Engineer: The target is a thioesterase from Rhodobacterales.

Target sequence: MRQTQKTRSDYRAFSTLTTRWIDNDIYGHMNNAVHYQLFDTAVNGHLLEQGVLDLKLGKTVFLVVETGCQYFKELAFPDIITAGIKVSKLGTSSVTYAVGLFPGEESFAAAQGHFVHVNVNRRTRRPSELSSETIKYLNSLM

Starting minibinder: NSSDDAQIEELEDILERMERGREHGGALEEYDEEDDEPYVVIYHVDEELFNGLKDSIAEKLRRRQQ

Modelled complex:
């Protein structure tokens, strides 16, 4: 699978993430598993900020089916990371995001990948159609 | 109808991704021969979601037969 390293211009929405002391291994480098957590935080945090996700009153939630990541440069505490987000595929009950992580003022992604969400009823875990408002917002990120 | 067909295809694609997770225990590394930076994919397994997908597909298929 060929992946060109992305720049900030490849994305549509941006959020800021901090890193934690415990994100580093004993050599001062971020564990690869932490990158997936940063993707997860970036996407869900953005959805909360935009009112797409409501943790208290929402009858549906997004569940992660698949996350992929390619690493180009080490991230570490105490980096401040800009997360770039784009919708690469939008279904009736699912959405795929492209995500890029940019430490400091760097133009090229230190890590990039994709993130697959399925919208489900919170109680039954059955797929639930995205609302028209959610679809409208997600289309703006394509 | 074509709307139901597209929805079924969408859910079947997601189900296939989850089946890969069950078969491989999680992570797969995907390499381009020309690329030293591997692309690592993690498939998330959730039995309730898996069953919910199957049930939803079955329901849509039954409606298509009407």

Analyst: All structures and effects on binding here are computed predictions, not measurements.

Engineer: What does R17Y/P38D/I42A/E59D do to the starting binder?

Analyst: It is predicted to diminish binding. In the binder's first helix, Y17 still touches the target's E66 but loses arginine's salt bridge to it. On the second strand, D38 hardly reaches the target, like the proline before it, and A42 keeps its contacts with target Y36 and T67. D59 retains the salt bridge to target R126. The lost charge pair may matter, but no substitution is isolated. The starting design remains our template.

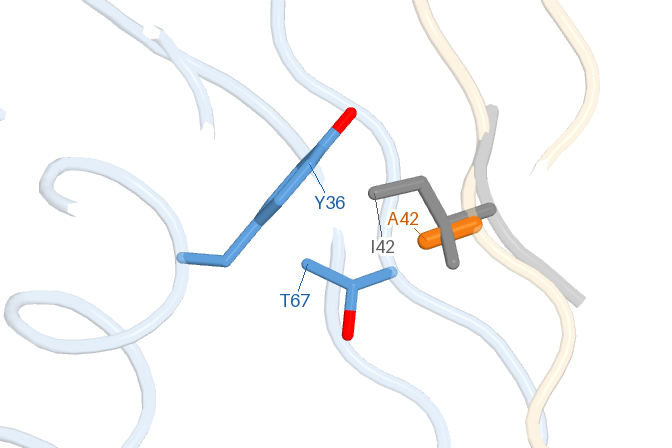
I42A beside target Y36 and T67, with the old side chain gray, the new one orange and target residues blue. Here and below, any dashes link polar atoms that lie close in one sampled model; the text follows the consensus of the predictions, so the two can differ.

Engineer: And E10R/L53F?

Analyst: That mutant is predicted to be strongly deleterious. E10, in the first helix, hydrogen bonds to the backbone of target T92, S93 and S94, and to the T92 and S94 side chains. Arginine cannot accept hydrogen bonds as a carboxylate does, and the network disappears. F53, in the second helix, adds target V118 and V120 to leucine's contact with P127. I suspect the lost network, though the two changes come together.

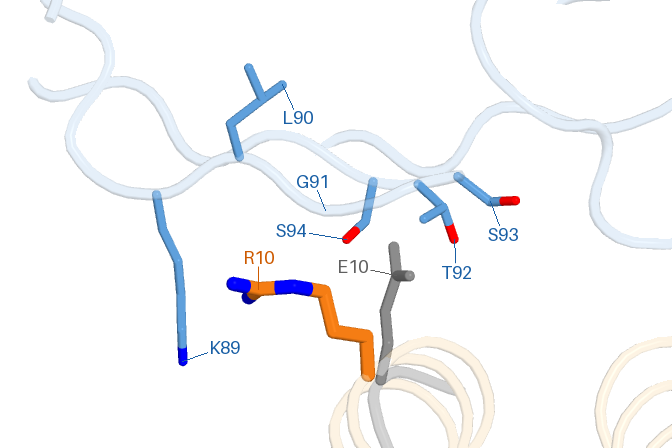
E10R beside the target stretch from K89 to S94.

Engineer: What about P38L?

Analyst: It is predicted to boost binding, and becomes the template. Proline only grazes target C69 and Q70, whereas L38 rests against target Y71 and forms a backbone hydrogen bond with it. Proline lacks a backbone NH, so replacing it plausibly helps this strand pair with the target's.

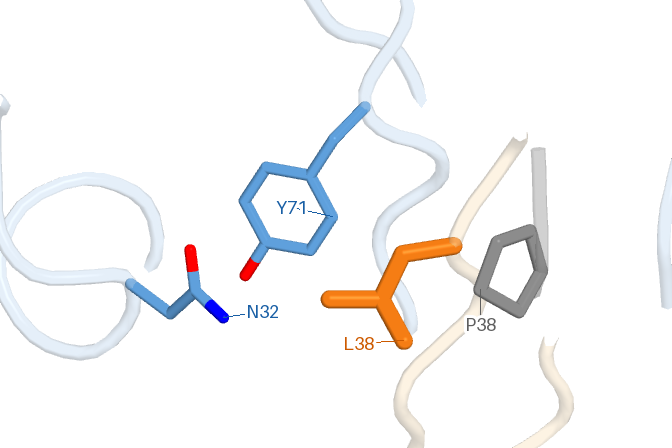
P38L with target N32 and Y71.

Engineer: How does D46E/D55Y compare with that?

Analyst: The prediction is diminished binding, so the template stands. The binder's loop residue 46 keeps its salt bridge to target R125. In the second helix, Y55 leans on target R126 without aspartate's charge pairing, and the binder's E59 loses its bridge to that arginine too. Acidic partners may suit R126 better than a ring.

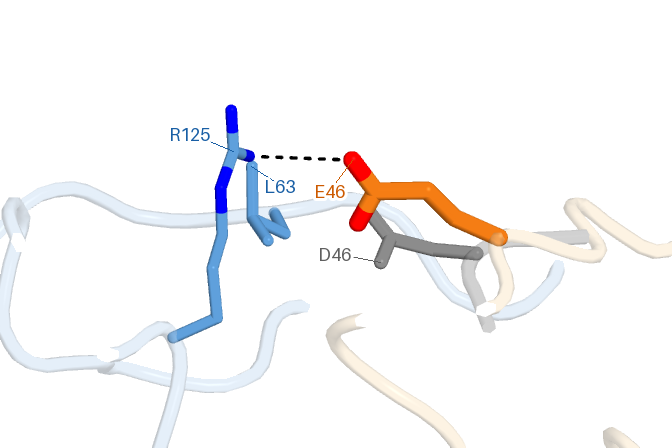
D46E near target L63 and R125.

Engineer: What happens with I42Y?

Analyst: It is predicted to be deleterious. I42 touches target Y36 and shares backbone hydrogen bonding with target T67. Tyrosine gives up both and contacts target E66 instead, suggesting that the ring is too bulky to preserve the local strand pairing.

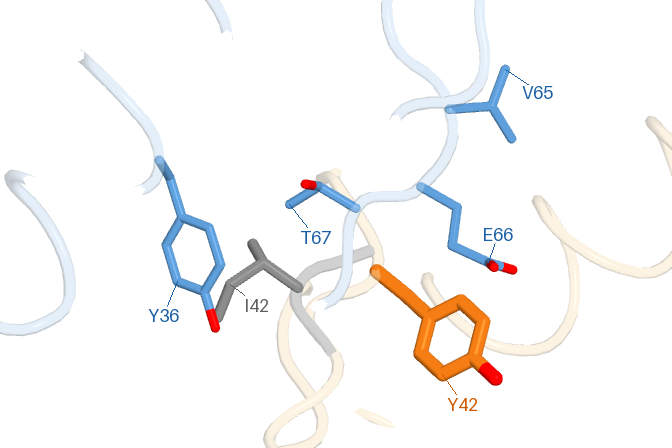
I42Y among target Y36, V65, E66 and T67.

Engineer: And the mutant Q7S/E10G/Y39V/H44V?

Analyst: Predicted binding falls. S7 loses glutamine's hydrogen bond to target E129, and G10 has no side chain to hold the target's loop around T92. On the second strand, V39 keeps only target M1 and Q70 from tyrosine's broad footprint. V44 preserves backbone pairing with target V65 but loses E66 and the hydrogen bond to T67. Every substitution removes something, so I cannot single one out.

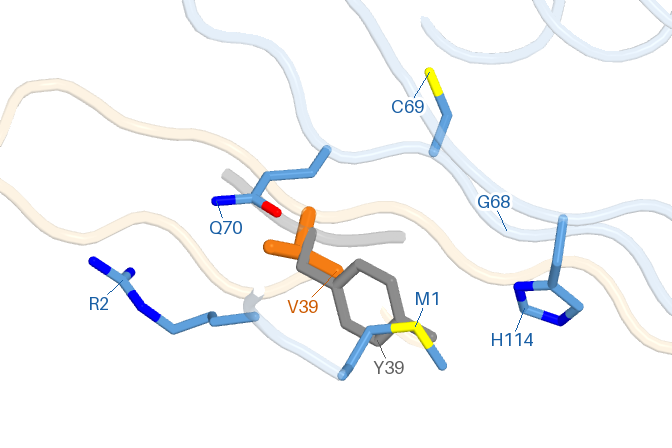
Y39V, one of this mutant's substitutions, with target M1, R2, G68, C69, Q70 and H114.

Engineer: What about H44Y alone?

Analyst: That is predicted to diminish binding. Tyrosine keeps the contacts with target V64, V65 and E66 and the backbone pairing, but merely touches T67 where histidine hydrogen bonds to it. The lost bond or a poorly accommodated hydroxyl could be responsible.

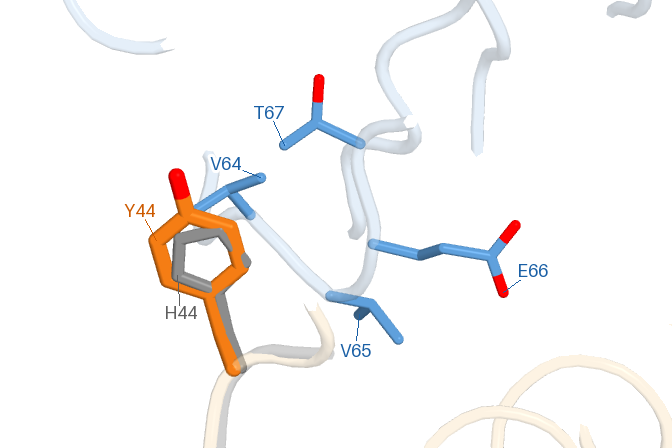
H44Y along target V64, V65, E66 and T67.

Engineer: And Y39V by itself?

Analyst: It is predicted to be deleterious. Y39 spans target M1, R2, G68, C69 and Q70 and hydrogen bonds to the M1 backbone. Valine reaches only Q70. This site appears to need a large side chain that lies across the target's surface.

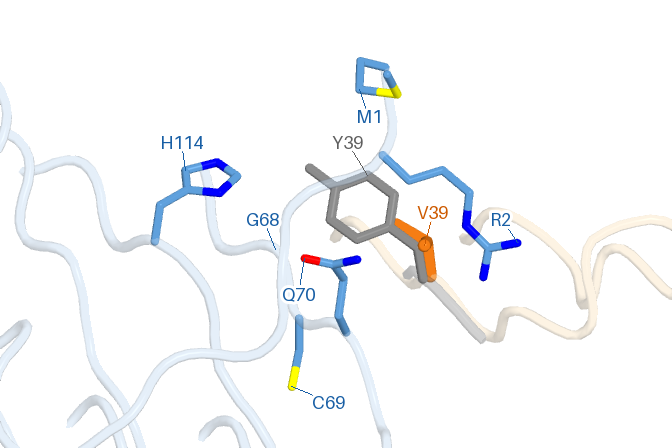
Y39V with target M1, R2, G68, C69, Q70 and H114.

Engineer: What does reversing a charge with D46R do?

Analyst: Binding is predicted to weaken. R46 touches target L63 and hydrogen bonds to the V64 backbone, but the salt bridge to target R125 is gone. The new contacts apparently do not make up for replacing a favorable charge with one that would repel R125.

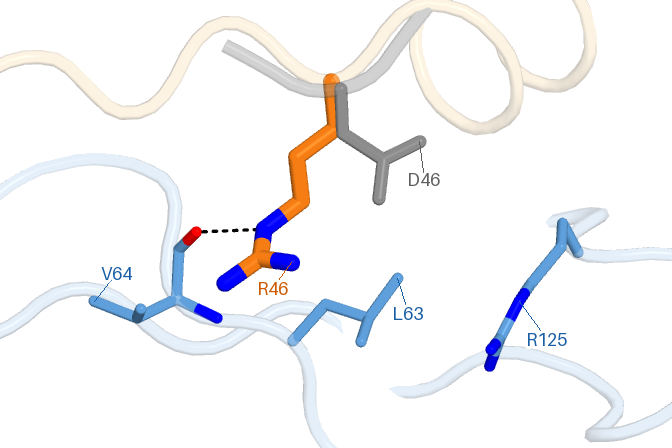
D46R near target L63, V64 and R125.

Engineer: How about I42T/L53I?

Analyst: The pair is predicted to be neutral, and we keep the template. T42 loses contact with target Y36 but retains backbone pairing with T67, while I53 meets target P127 just as leucine does. At binder position 42, the backbone bond may count for more than the side-chain contact.

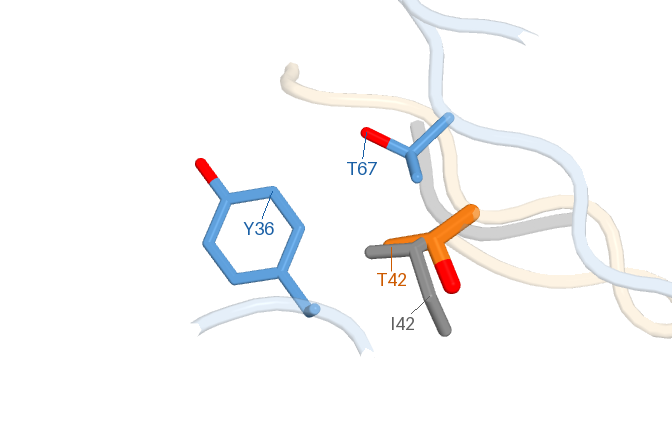
I42T beside target Y36 and T67.

Engineer: And V41T/E48M?

Analyst: This mutant is predicted to be beneficial, and both substitutions enter the template. T41, on the second strand, stays against target E66 but leaves G68. M48, in the second helix, gives up a salt bridge to target R125 and lies along both T124 and R125, where a flexible nonpolar chain could suit arginine's hydrocarbon stem. The binder's Y39 also gains a hydrogen bond to target H114, although L38 loses its hold on target Y71. Neither substitution can take the credit alone.

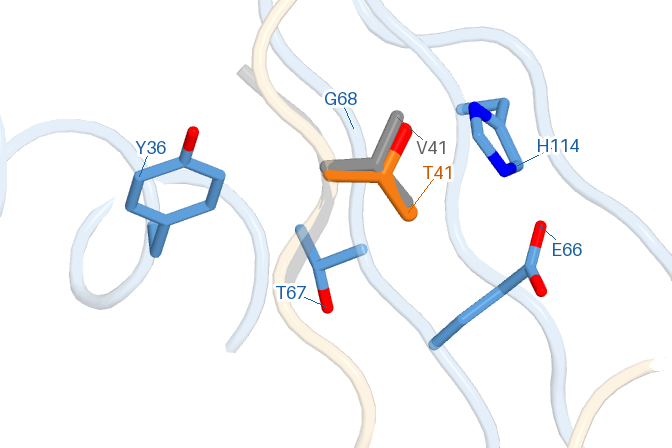
V41T with target Y36, E66, T67, G68 and H114.

Engineer: What does D35N/E37S/V40I/H44F do on top of that?

Analyst: It is predicted to boost binding, giving us a new template. The binder's loop residue N35 and strand residue S37 both give up salt bridges to target R2. N35 instead hydrogen bonds to the target's Q3 backbone and touches F72, while S37 keeps a hydrogen bond to Q70. The binder's D32 also gains bonds to Q3 and Q70.

Further along, I40 trades a hydrogen bond to target Y36 for contact with N32. F44 extends histidine's contacts from target V64 and V65 to Y36, E66 and T67. Given the H44Y result, a ring without a hydroxyl may fit better, but here the template differs and the substitutions come as a set.

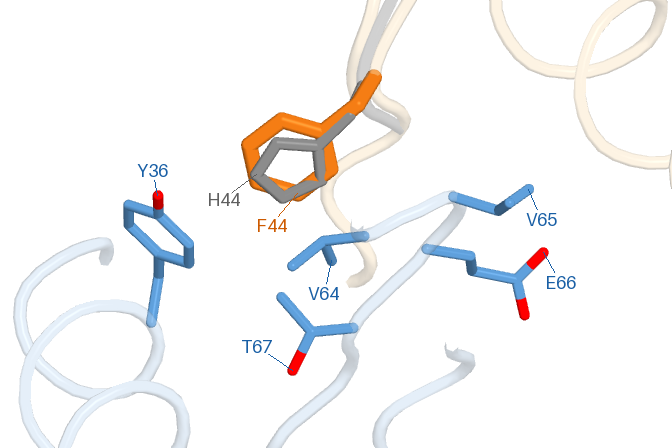
H44F against target Y36, V64, V65, E66 and T67.

Engineer: What about I14N in the first helix?

Analyst: It is predicted to be deleterious. I14 sits against target V65 and V118. Asparagine keeps V118 and gains a hydrogen bond to target S94, but loses V65. A polar amide is probably a poor match for these nonpolar valines.

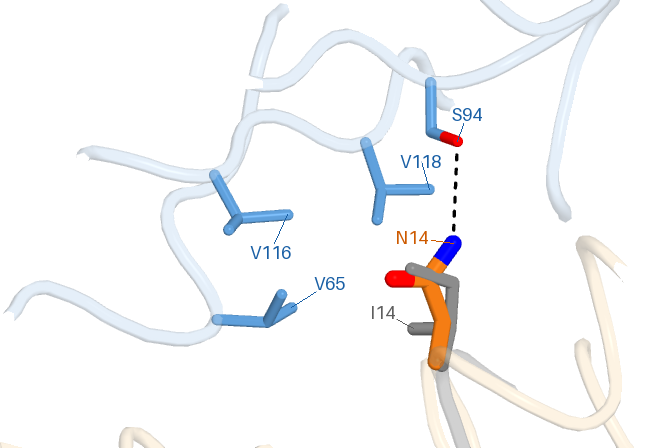
I14N among target V65, S94, V116 and V118.

Engineer: And T41N?

Analyst: Predicted binding drops. Threonine simply touches target E66, whereas asparagine adds hydrogen bonds to E66 and the G68 backbone, so the local contacts do not explain the result. The binder's D32 does lose its bonds to target Q3 and Q70, and asparagine generally suits a strand less well than threonine. Either might contribute.

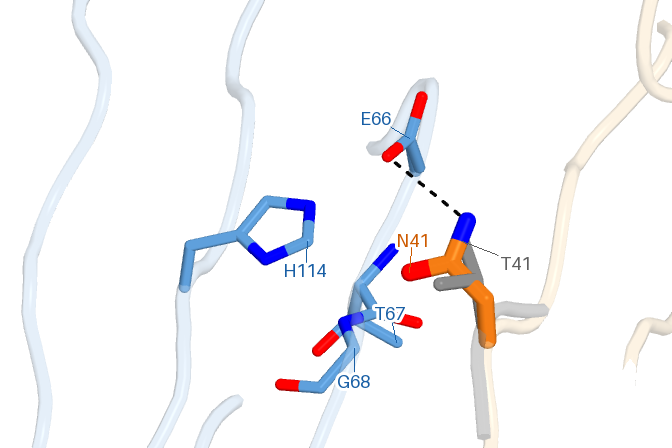
T41N with target E66, T67, G68 and H114.

Engineer: How does I14K/R17V/S37E/D55Y fare?

Analyst: It is predicted to diminish binding sharply. K14 brings a charge to the target's valine patch and close to the like-charged K89, and the binder's D13 loses its salt bridge to that lysine. V17 and Y55 forfeit bridges to target E66 and R126, respectively. E37 regains one to target R2, but the combined loss of charge pairing and nonpolar fit seems to outweigh it.

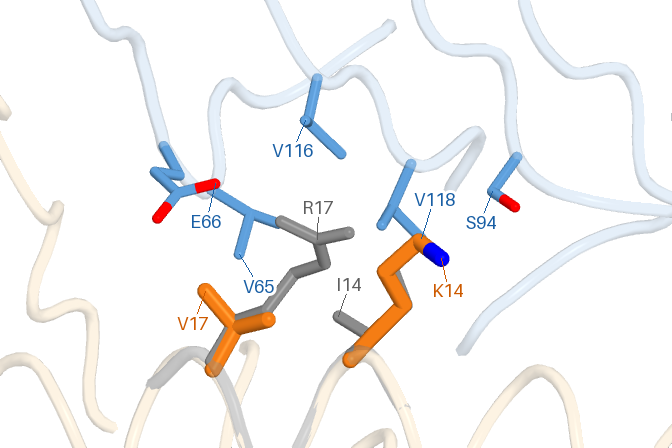
I14K and R17V near target V65, E66, S94, V116 and V118.

Engineer: What about N35D/I40L/M48I/L53F?

Analyst: The predicted effect is deleterious. D35 returns to target R2, abandoning Q3 and F72, and the binder's D32 loses its hydrogen bonds. I48 keeps target R125 but no longer reaches T124. L40 adds contact with target H35, and F53 with target V118. Both mutants containing L53F fare worse, though neither isolates it.

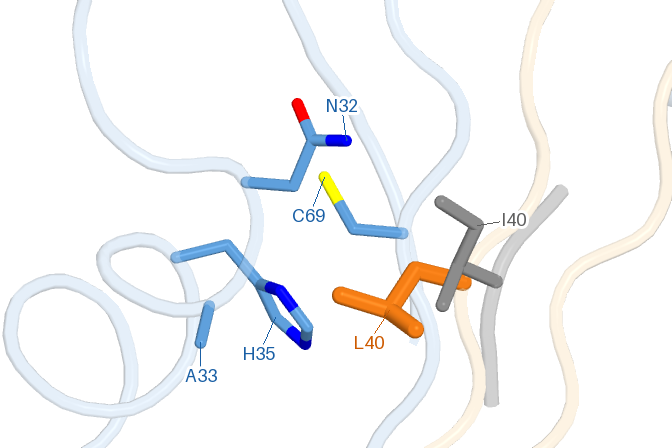
I40L with target N32, A33, H35 and C69.

Engineer: And I42L?

Analyst: Binding is predicted to stay about the same, so isoleucine remains. In this template I42 touches target A33 and H35. Leucine loses those contacts but keeps the backbone pairing with target T67, again suggesting some freedom in the side chain provided the strand stays paired.

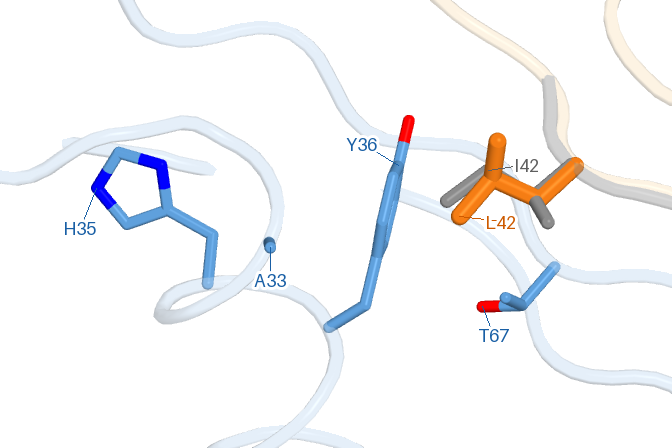
I42L beside target A33, H35, Y36 and T67.

Engineer: What does I14N/S37I do?

Analyst: It is predicted to diminish binding. N14 again trades target V65 for a hydrogen bond to S94, while I37 exchanges serine's bond to target Q70 for contact with F72. Since I14N is unfavorable by itself, the effect of S37I is unclear.

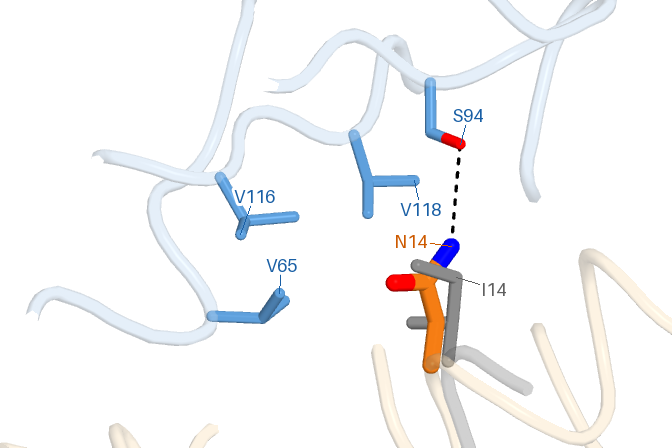
I14N, here paired with S37I, near target V65, S94, V116 and V118.

Engineer: Which design comes out best overall?

Analyst: The template carrying D35N/E37S/P38L/V40I/V41T/H44F/E48M. It is predicted to bind far better than the starting design, with a confidently modelled interface.

Final sequence: NSSDDAQIEELEDILERMERGREHGGALEEYDEENDSLYITIYFVDEMLFNGLKDSIAEKLRRRQQ

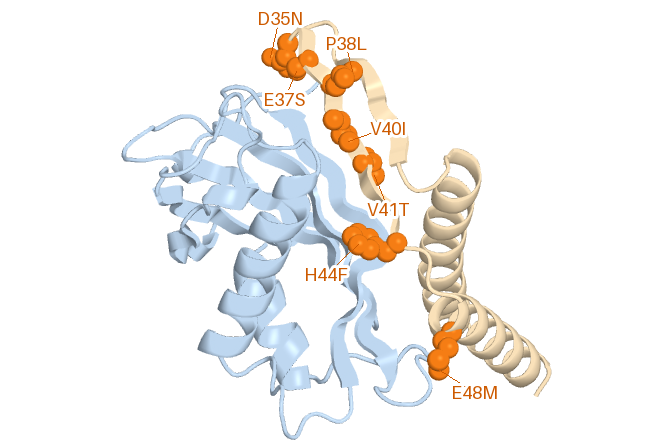
The final complex, with the target pale blue, the binder pale orange and side chains that differ from the start as orange spheres.

Engineer: So what does this target want from a binder?

Analyst: The predictions favor a strand whose backbone pairs with target V65, T67 and C69 through binder positions 44, 42 and 40. That strand does best with leucine over proline at 38, a broad aromatic at 39 and threonine over asparagine at 41. Position 42 tolerates moderate side chains, but not tyrosine. F44, I40, N35, S37 and M48 belong to favored combinations, without individual evidence.

On the flanks, the predictions favor nonpolar I14 against target V65 and V118, and acidic D46 facing R125. Less directly, they support E10 at the target's T92 to S94 stretch, R17 opposite E66, and acidic residues at 55 and 59 beside R126. Avoid polar or charged residues at 14, a positive charge at 10 or 46, a small residue at 39 and tyrosine at 44. An added hydrogen bond alone does not ensure better predicted binding.